# A nanobody against the flavin prenyltransferase UbiX

The starting design is a nanobody that sits against a short stretch of helix and loop on UbiX, a flavin prenyltransferase from Planctomycetota.

Target sequence: MITGIRIARAYGRRVRCGMRFVLGISGASGACFPLRLLDVLCPEHEVHVVVSDYGKRLLHDEGPGVDALARPGVVMHPHKDVGASIASGSFRHDGMVVLPCSSTSLAAIATGAGSNLLCRAAMVTMKERRRLILCHRETPLSLVDIENMRQVTLAGAVVCPLNPGYYLQPTSIDDLVDFLVARILDLLGVEHDVGRRWN

Starting nanobody: QVQLQESGGGLVQAGGSLRLSCAASGSIFSDLGMGWYRQAPGKQRELVAHSNKKGKIYYADSVKGRFTISRDNAKNTVYLQMNSLKPEDTAVYYCNAEILDEDDILESYWGQGTQVTVSS

This is the structural model for those sequences.
Amino acid sequence: MITGIRIARAYGRRVRCGMRFVLGISGASGACFPLRLLDVLCPEHEVHVVVSDYGKRLLHDEGPGVDALARPGVVMHPHKDVGASIASGSFRHDGMVVLPCSSTSLAAIATGAGSNLLCRAAMVTMKERRRLILCHRETPLSLVDIENMRQVTLAGAVVCPLNPGYYLQPTSIDDLVDFLVARILDLLGVEHDVGRRWN
Amino acid sequence: QVQLQESGGGLVQAGGSLRLSCAASGSIFSDLGMGWYRQAPGKQRELVAHSNKKGKIYYADSVKGRFTISRDNAKNTVYLQMNSLKPEDTAVYYCNAEILDEDDILESYWGQGTQVTVSS
């Protein structure tokens, strides 16, 4: 058996062994999103996590703290460790998500000016033509935000802003979180049952 | 610098209850995000429950409905009420505190741990 692929133990489906992802957490509102994404991905999938300094503040202010990210399936990387494996093109992964993506991180990725591990991993992901999903959160948008979104899109990233749809008749904040997490999982190519989806 | 002292661990039969206490000193208690983590032999430390400084509460799925975190501001103490205990809850339980310092650097503090053992 190569790559860990198994023919499905369930009716009629191929079931792939766990995928490998990179998750960047930066300082925009929305700590609930990366926590929910990890709950869905782990432990089946391996997730390499890097948190910016302002991302740590986000988790402190809105969430259960940075230490709560640790769980089976998670590999934590210090954001100042620019020599970490996720900063190398030889580290193969199935996609990177920046969730939330702050305007500062978006700008750094768009221009190549970032020096921390989160931004380096994102820039490597783009140059290797791997999936990069930038979940920007800001309202209203500045012209600078819009220009940076254009630039990363031209470079091959997907801008997936934290703008939920309402057509699935949400009745709680958790429904809105699941809407966006489901879209992120779809962009990553992950099989899931998150949210109200017609399958 | 925040100092944390846990108490209340011990040996209990499955189905029983324990209440853990963590007294905090060295900072304004209302500025602390407070939580409980546990570590079983050979396993990673994992979140059990967390109460952030704004009062939002988080539980691990494995303890929802059985464990309750609460705070007593007069005593600068956070509690973990553990009901319907199972052998899989056996671990060292650590109190955790988080605070942003004056330079917006996140500081994390840990107690020494208290053993909880649940026999079948």

Residues are numbered sequentially along each chain, not by an antibody scheme. All structures and outcomes here are computed, and every verdict on binding rests on a predicted score for the interface, not on a measurement.

The binder's CDR2 meets the target from D61 through the loop at P64. CDR3 lies across the target's R57, H60 and G65 to D67, with binder D104 forming a salt bridge to R57. Framework residues Y37, L47 and W110 cover the target's D67 and A68.

Each trial edits the reference, the best design so far, and is compared with it.

## CDR2 and CDR3 along the target's helices and loop

### What happens with Y to I at position 58 and S to G at position 108?

Result: The modelled interface deteriorates sharply. In the reference, Y58 of CDR2 rests on the target's G63 and P64 and hydrogen-bonds to the backbone of E62, while S108 of CDR3 hydrogen-bonds to target D67. The variant has no reliable pose, and either edit could be responsible.

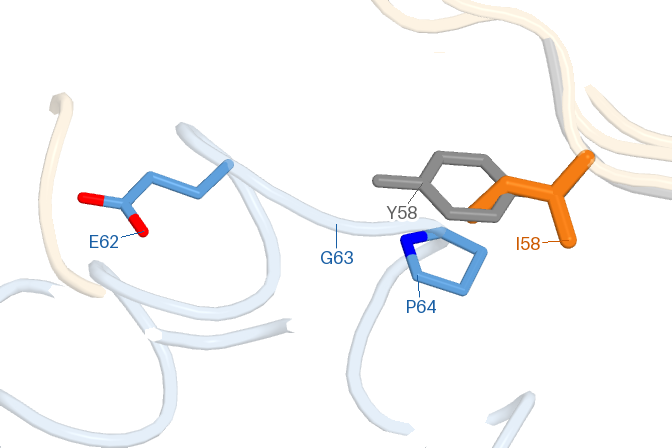
Y to I at position 58, overlaid on the earlier pose near target E62, G63 and P64, with the old side chain gray, the new one orange and target residues blue. Throughout, dashed lines are the polar contacts of just the one model drawn; only those that persist from model to model count as bonds in the text.

### How does E to Y at position 98 fare?

Result: This edit is predicted to diminish binding greatly. E98 in CDR3 hydrogen-bonds to the target's H60 and the backbone of V66, and touches G65. Tyrosine avoids a like charge near target D67 but keeps contact only with H60, and binder K53 loses its salt bridge to target D61. The ring may be too bulky here.

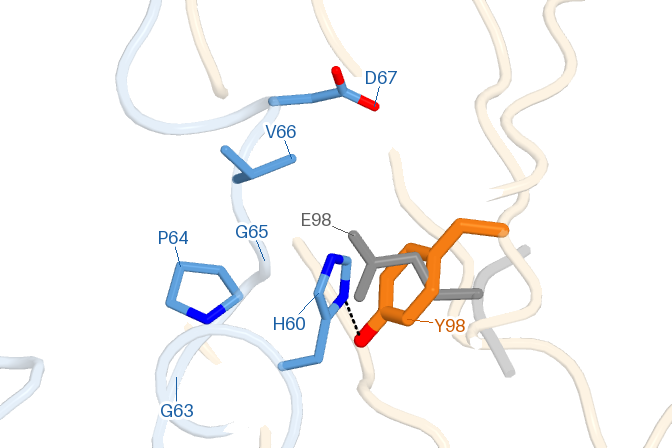
E to Y at position 98, with target H60 and G63 through D67.

### What does L to D at position 100 do?

Result: The variant is far inferior by the score. L100 in CDR3 lies against the target's R57 and H60, whereas aspartate yields no dependable pose. An acid might seem suited to arginine, but this spot probably needs nonpolar surface against those side chains.

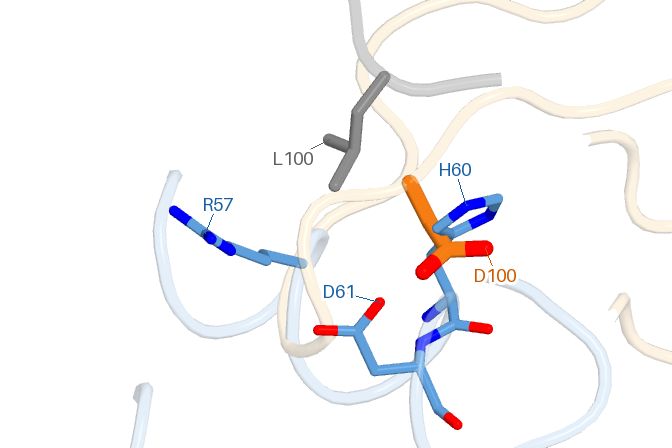
L to D at position 100, overlaid on the earlier pose near target R57, H60 and D61.

### What follows from L to P at position 106?

Result: Predicted binding falls steeply. L106 in CDR3 nestles against the target's H60 and V66, and the proline variant cannot be placed with confidence. Proline has less reach and restricts the backbone, so it may both remove packing and distort the loop.

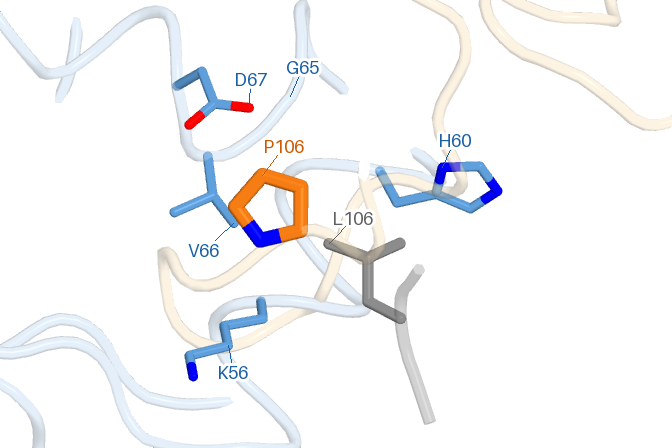
L to P at position 106, overlaid on the earlier pose near target K56, H60 and V66.

### What about Y to F at position 58 with I to Y at position 99?

Result: The modelled interface improves, and both edits enter the reference. F58 gives up the hydrogen bond to the target's E62 backbone but keeps a ring on G63 and P64, so the hydroxyl appears dispensable. Y99 in CDR3 only grazes target H60, as isoleucine did. The contacts do not explain the gain, and neither edit can take the credit alone.

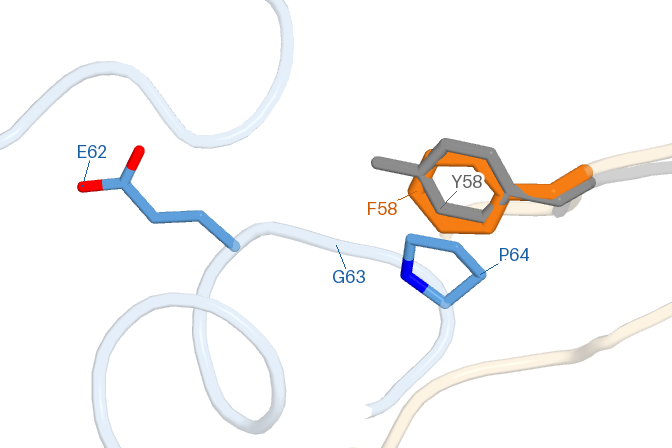
Y to F at position 58, with target E62, G63 and P64.

### How does L to F at position 100 compare?

Result: The edit is predicted to boost binding and is carried forward. Phenylalanine retains leucine's contacts with the target's R57 and H60 and also reaches K56. Binder N52 gains a hydrogen bond to the backbone of target D61. A broad ring plausibly suits the long hydrocarbon stems of lysine and arginine and the face of histidine.

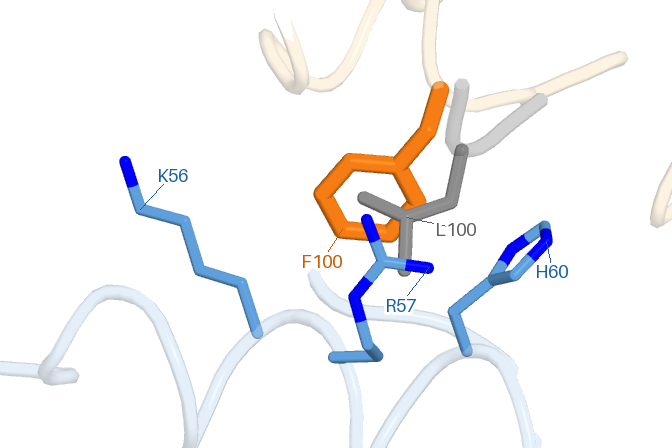
L to F at position 100, with target K56, R57 and H60.

### What comes of N to Y at position 52 with S to R at position 108?

Result: By the score, this pair is much inferior. N52 in CDR2 hydrogen-bonds to the target backbone at D61 and G63, and S108 to target D67. After the edits, no trustworthy pose emerges. Larger side chains may crowd these close polar contacts, though the trial cannot separate their effects.

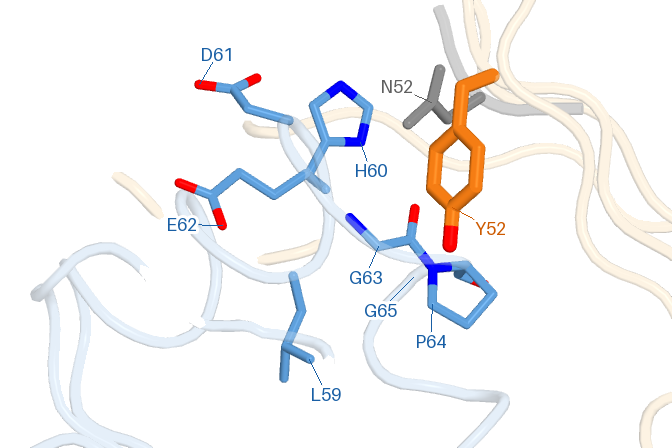
N to Y at position 52, overlaid on the earlier pose near target L59 through G65.

## Around the target's D61

### What is the effect of K to H at position 53?

Result: The histidine variant is superior by the score and becomes the reference. K53 in CDR2 touches target H60 and forms a salt bridge with D61. H53 packs against both and hydrogen-bonds to D61. A compact polar ring seems to fit here better than a flexible charged chain.

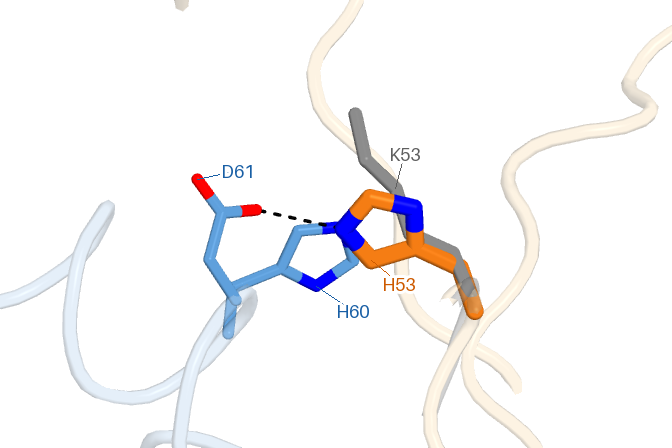
K to H at position 53, with target H60 and D61.

### What does K to F at position 54 do?

Result: Predicted binding is essentially unchanged, so the reference keeps K54. Either side chain at this CDR2 position leans on target D61, suggesting that the positive charge is not essential. Binder N52 loses its hydrogen bond to the target's G63 backbone without an evident net cost.

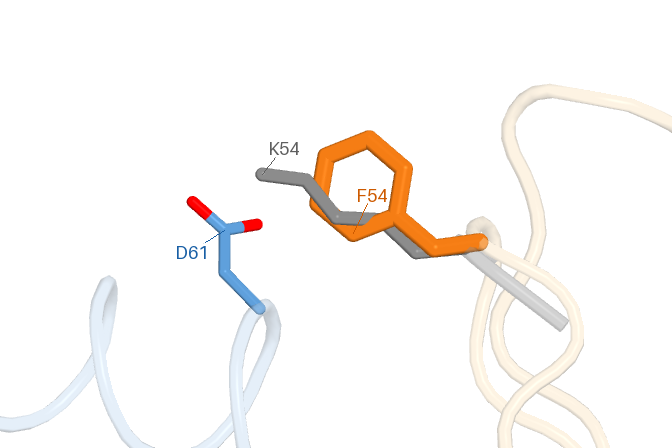
K to F at position 54, with target D61.

## Beyond the contact surface

### How does I to E at position 105 fare?

Result: The modelled interface holds about level, and the edit is not kept. Neither residue at this CDR3 position makes lasting contact with the target, which probably explains why the added charge matters so little.

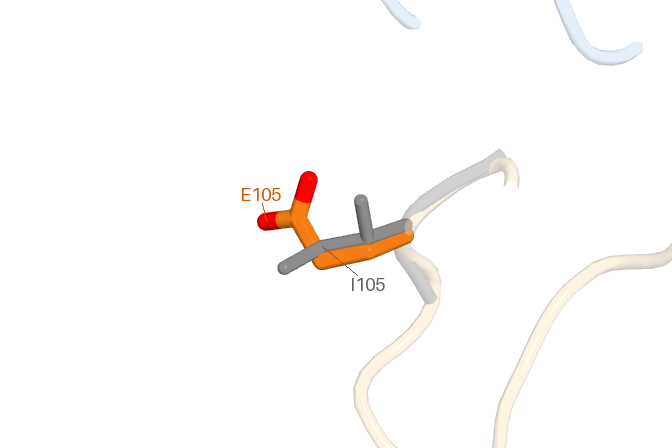
I to E at position 105, with no target residue near enough to draw.

### What about I to D at position 28?

Result: The variant is comparable by the score, and the reference stands. This CDR1 position stays clear of the target with either isoleucine or aspartate.

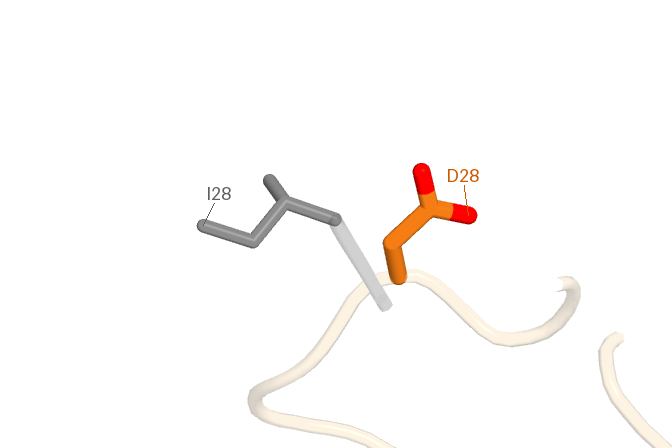
I to D at position 28, with no target residue within drawing range.

## Against the target's P64

### What happens with F to D at position 58?

Result: A large deterioration appears in the modelled interface. F58 covers the target's G63 and P64, while the aspartate variant finds no convincing pose. Glycine and proline offer a surface suited to a flat ring. A short acid probably covers it poorly and may also be repelled by target E62.

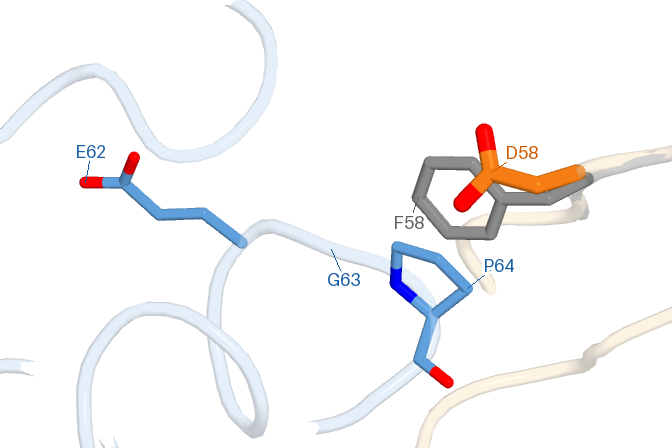
F to D at position 58, overlaid on the earlier pose near target E62, G63 and P64.

### What follows from H to V at position 50?

Result: Predicted binding barely moves, so H50 stays. This CDR2 histidine touches target P64 and hydrogen-bonds to its backbone. Valine keeps only the packing, which appears to be enough.

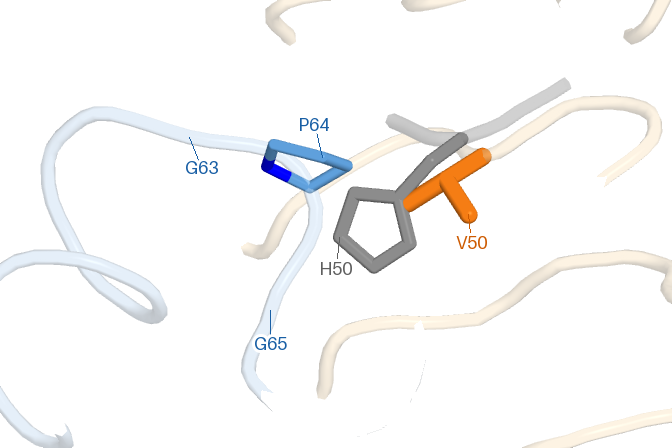
H to V at position 50, with target G63, P64 and G65.

## CDR3 from the target's K56 to D67

### How does E to T at position 98 compare?

Result: The two designs are about equal by the score, and E98 is retained. Glutamate lies against the target's H60 and G65 and hydrogen-bonds to the V66 backbone, whereas threonine merely brushes H60 and D67. Since those contacts can go, the earlier loss with tyrosine more likely reflects bulk.

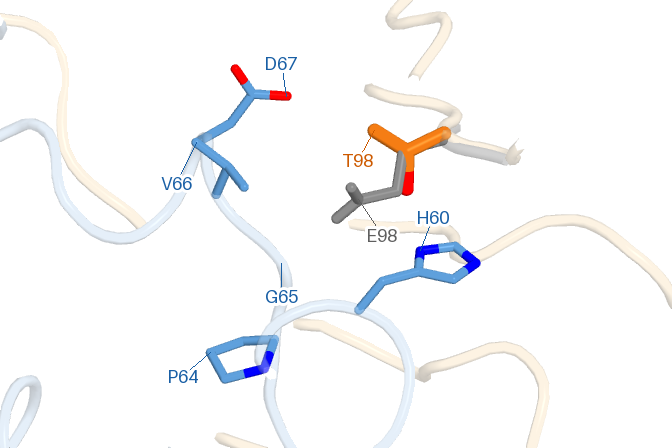
E to T at position 98, with target H60 and P64 through D67.

### What does F to S at position 100 do?

Result: The edit is predicted to diminish binding severely. Serine is too small to replace the ring spanning the target's K56, R57 and H60, and no reliable pose remains. As with aspartate, the likely cause is the loss of a large nonpolar side chain.

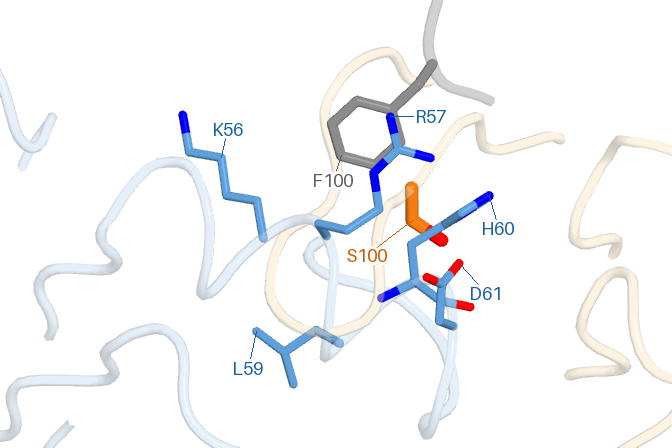
F to S at position 100, overlaid on the earlier pose near target K56, R57 and H60.

### What comes of L to M at position 106 with S to R at position 108?

Result: The modelled interface deteriorates greatly. M106 loses leucine's contact with target V66, while R108 replaces serine's hydrogen bond to target D67 with a salt bridge. In the framework, Y37 gains a hydrogen bond to D67 but loses its packing and backbone bond with target A68, and Q44 leaves target R71. The new bonds apparently fail to offset these losses, which cannot be assigned to either edit alone.

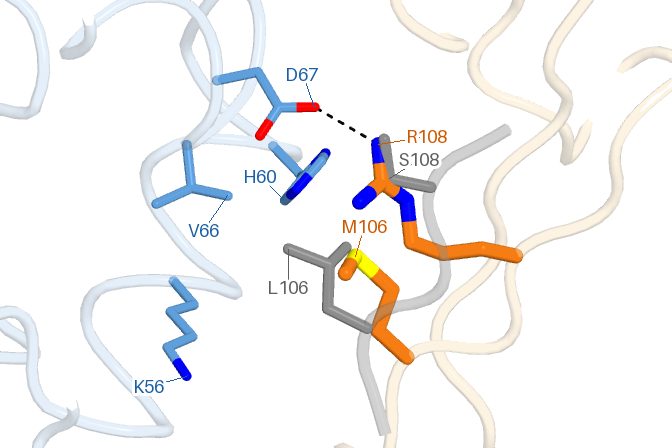
L to M at position 106 and S to R at position 108, with target K56, H60, V66 and D67.

## What this target wants from a binder

The best design carries K to H at position 53, Y to F at 58, I to Y at 99 and L to F at 100. It is far superior to the start by the score, and its interface is predicted with confidence.

Final nanobody: QVQLQESGGGLVQAGGSLRLSCAASGSIFSDLGMGWYRQAPGKQRELVAHSNHKGKIFYADSVKGRFTISRDNAKNTVYLQMNSLKPEDTAVYYCNAEYFDEDDILESYWGQGTQVTVSS

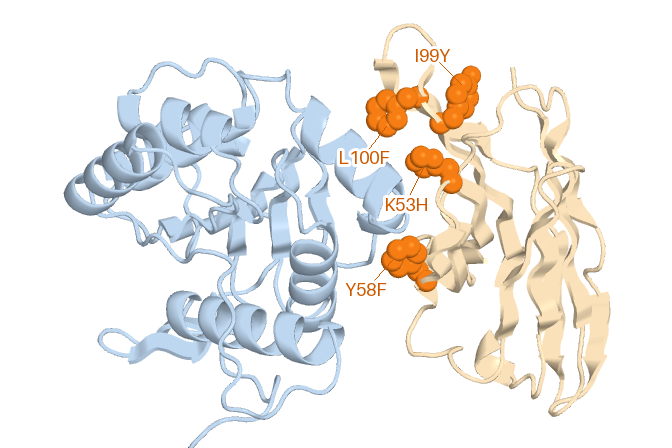
The whole final complex, with the target pale blue, the binder pale orange and side chains that differ from the start as orange spheres.

The predictions favor a large nonpolar side chain at binder position 100, with phenylalanine ahead of leucine, against the target's K56, R57 and H60. They also favor an aromatic ring at 58 over target G63 and P64, and histidine over lysine at 53 beside target H60 and D61.

Binder L106 on target V66 is worth keeping. So are N52 at the target backbone and S108 at target D67, although these are only tested in paired edits. The D104 salt bridge to target R57 and the framework contacts with D67 and A68 recur in the final model, but those binder residues are never edited.

The substitutions tried at 28, 50, 54 and 105, and threonine at 98, make little predicted difference. The predictions argue against small polar or acidic residues at 100, aspartate at 58, tyrosine at 98 and proline at 106. On this charged patch, they tend to favor well-fitted packing over adding an opposite charge.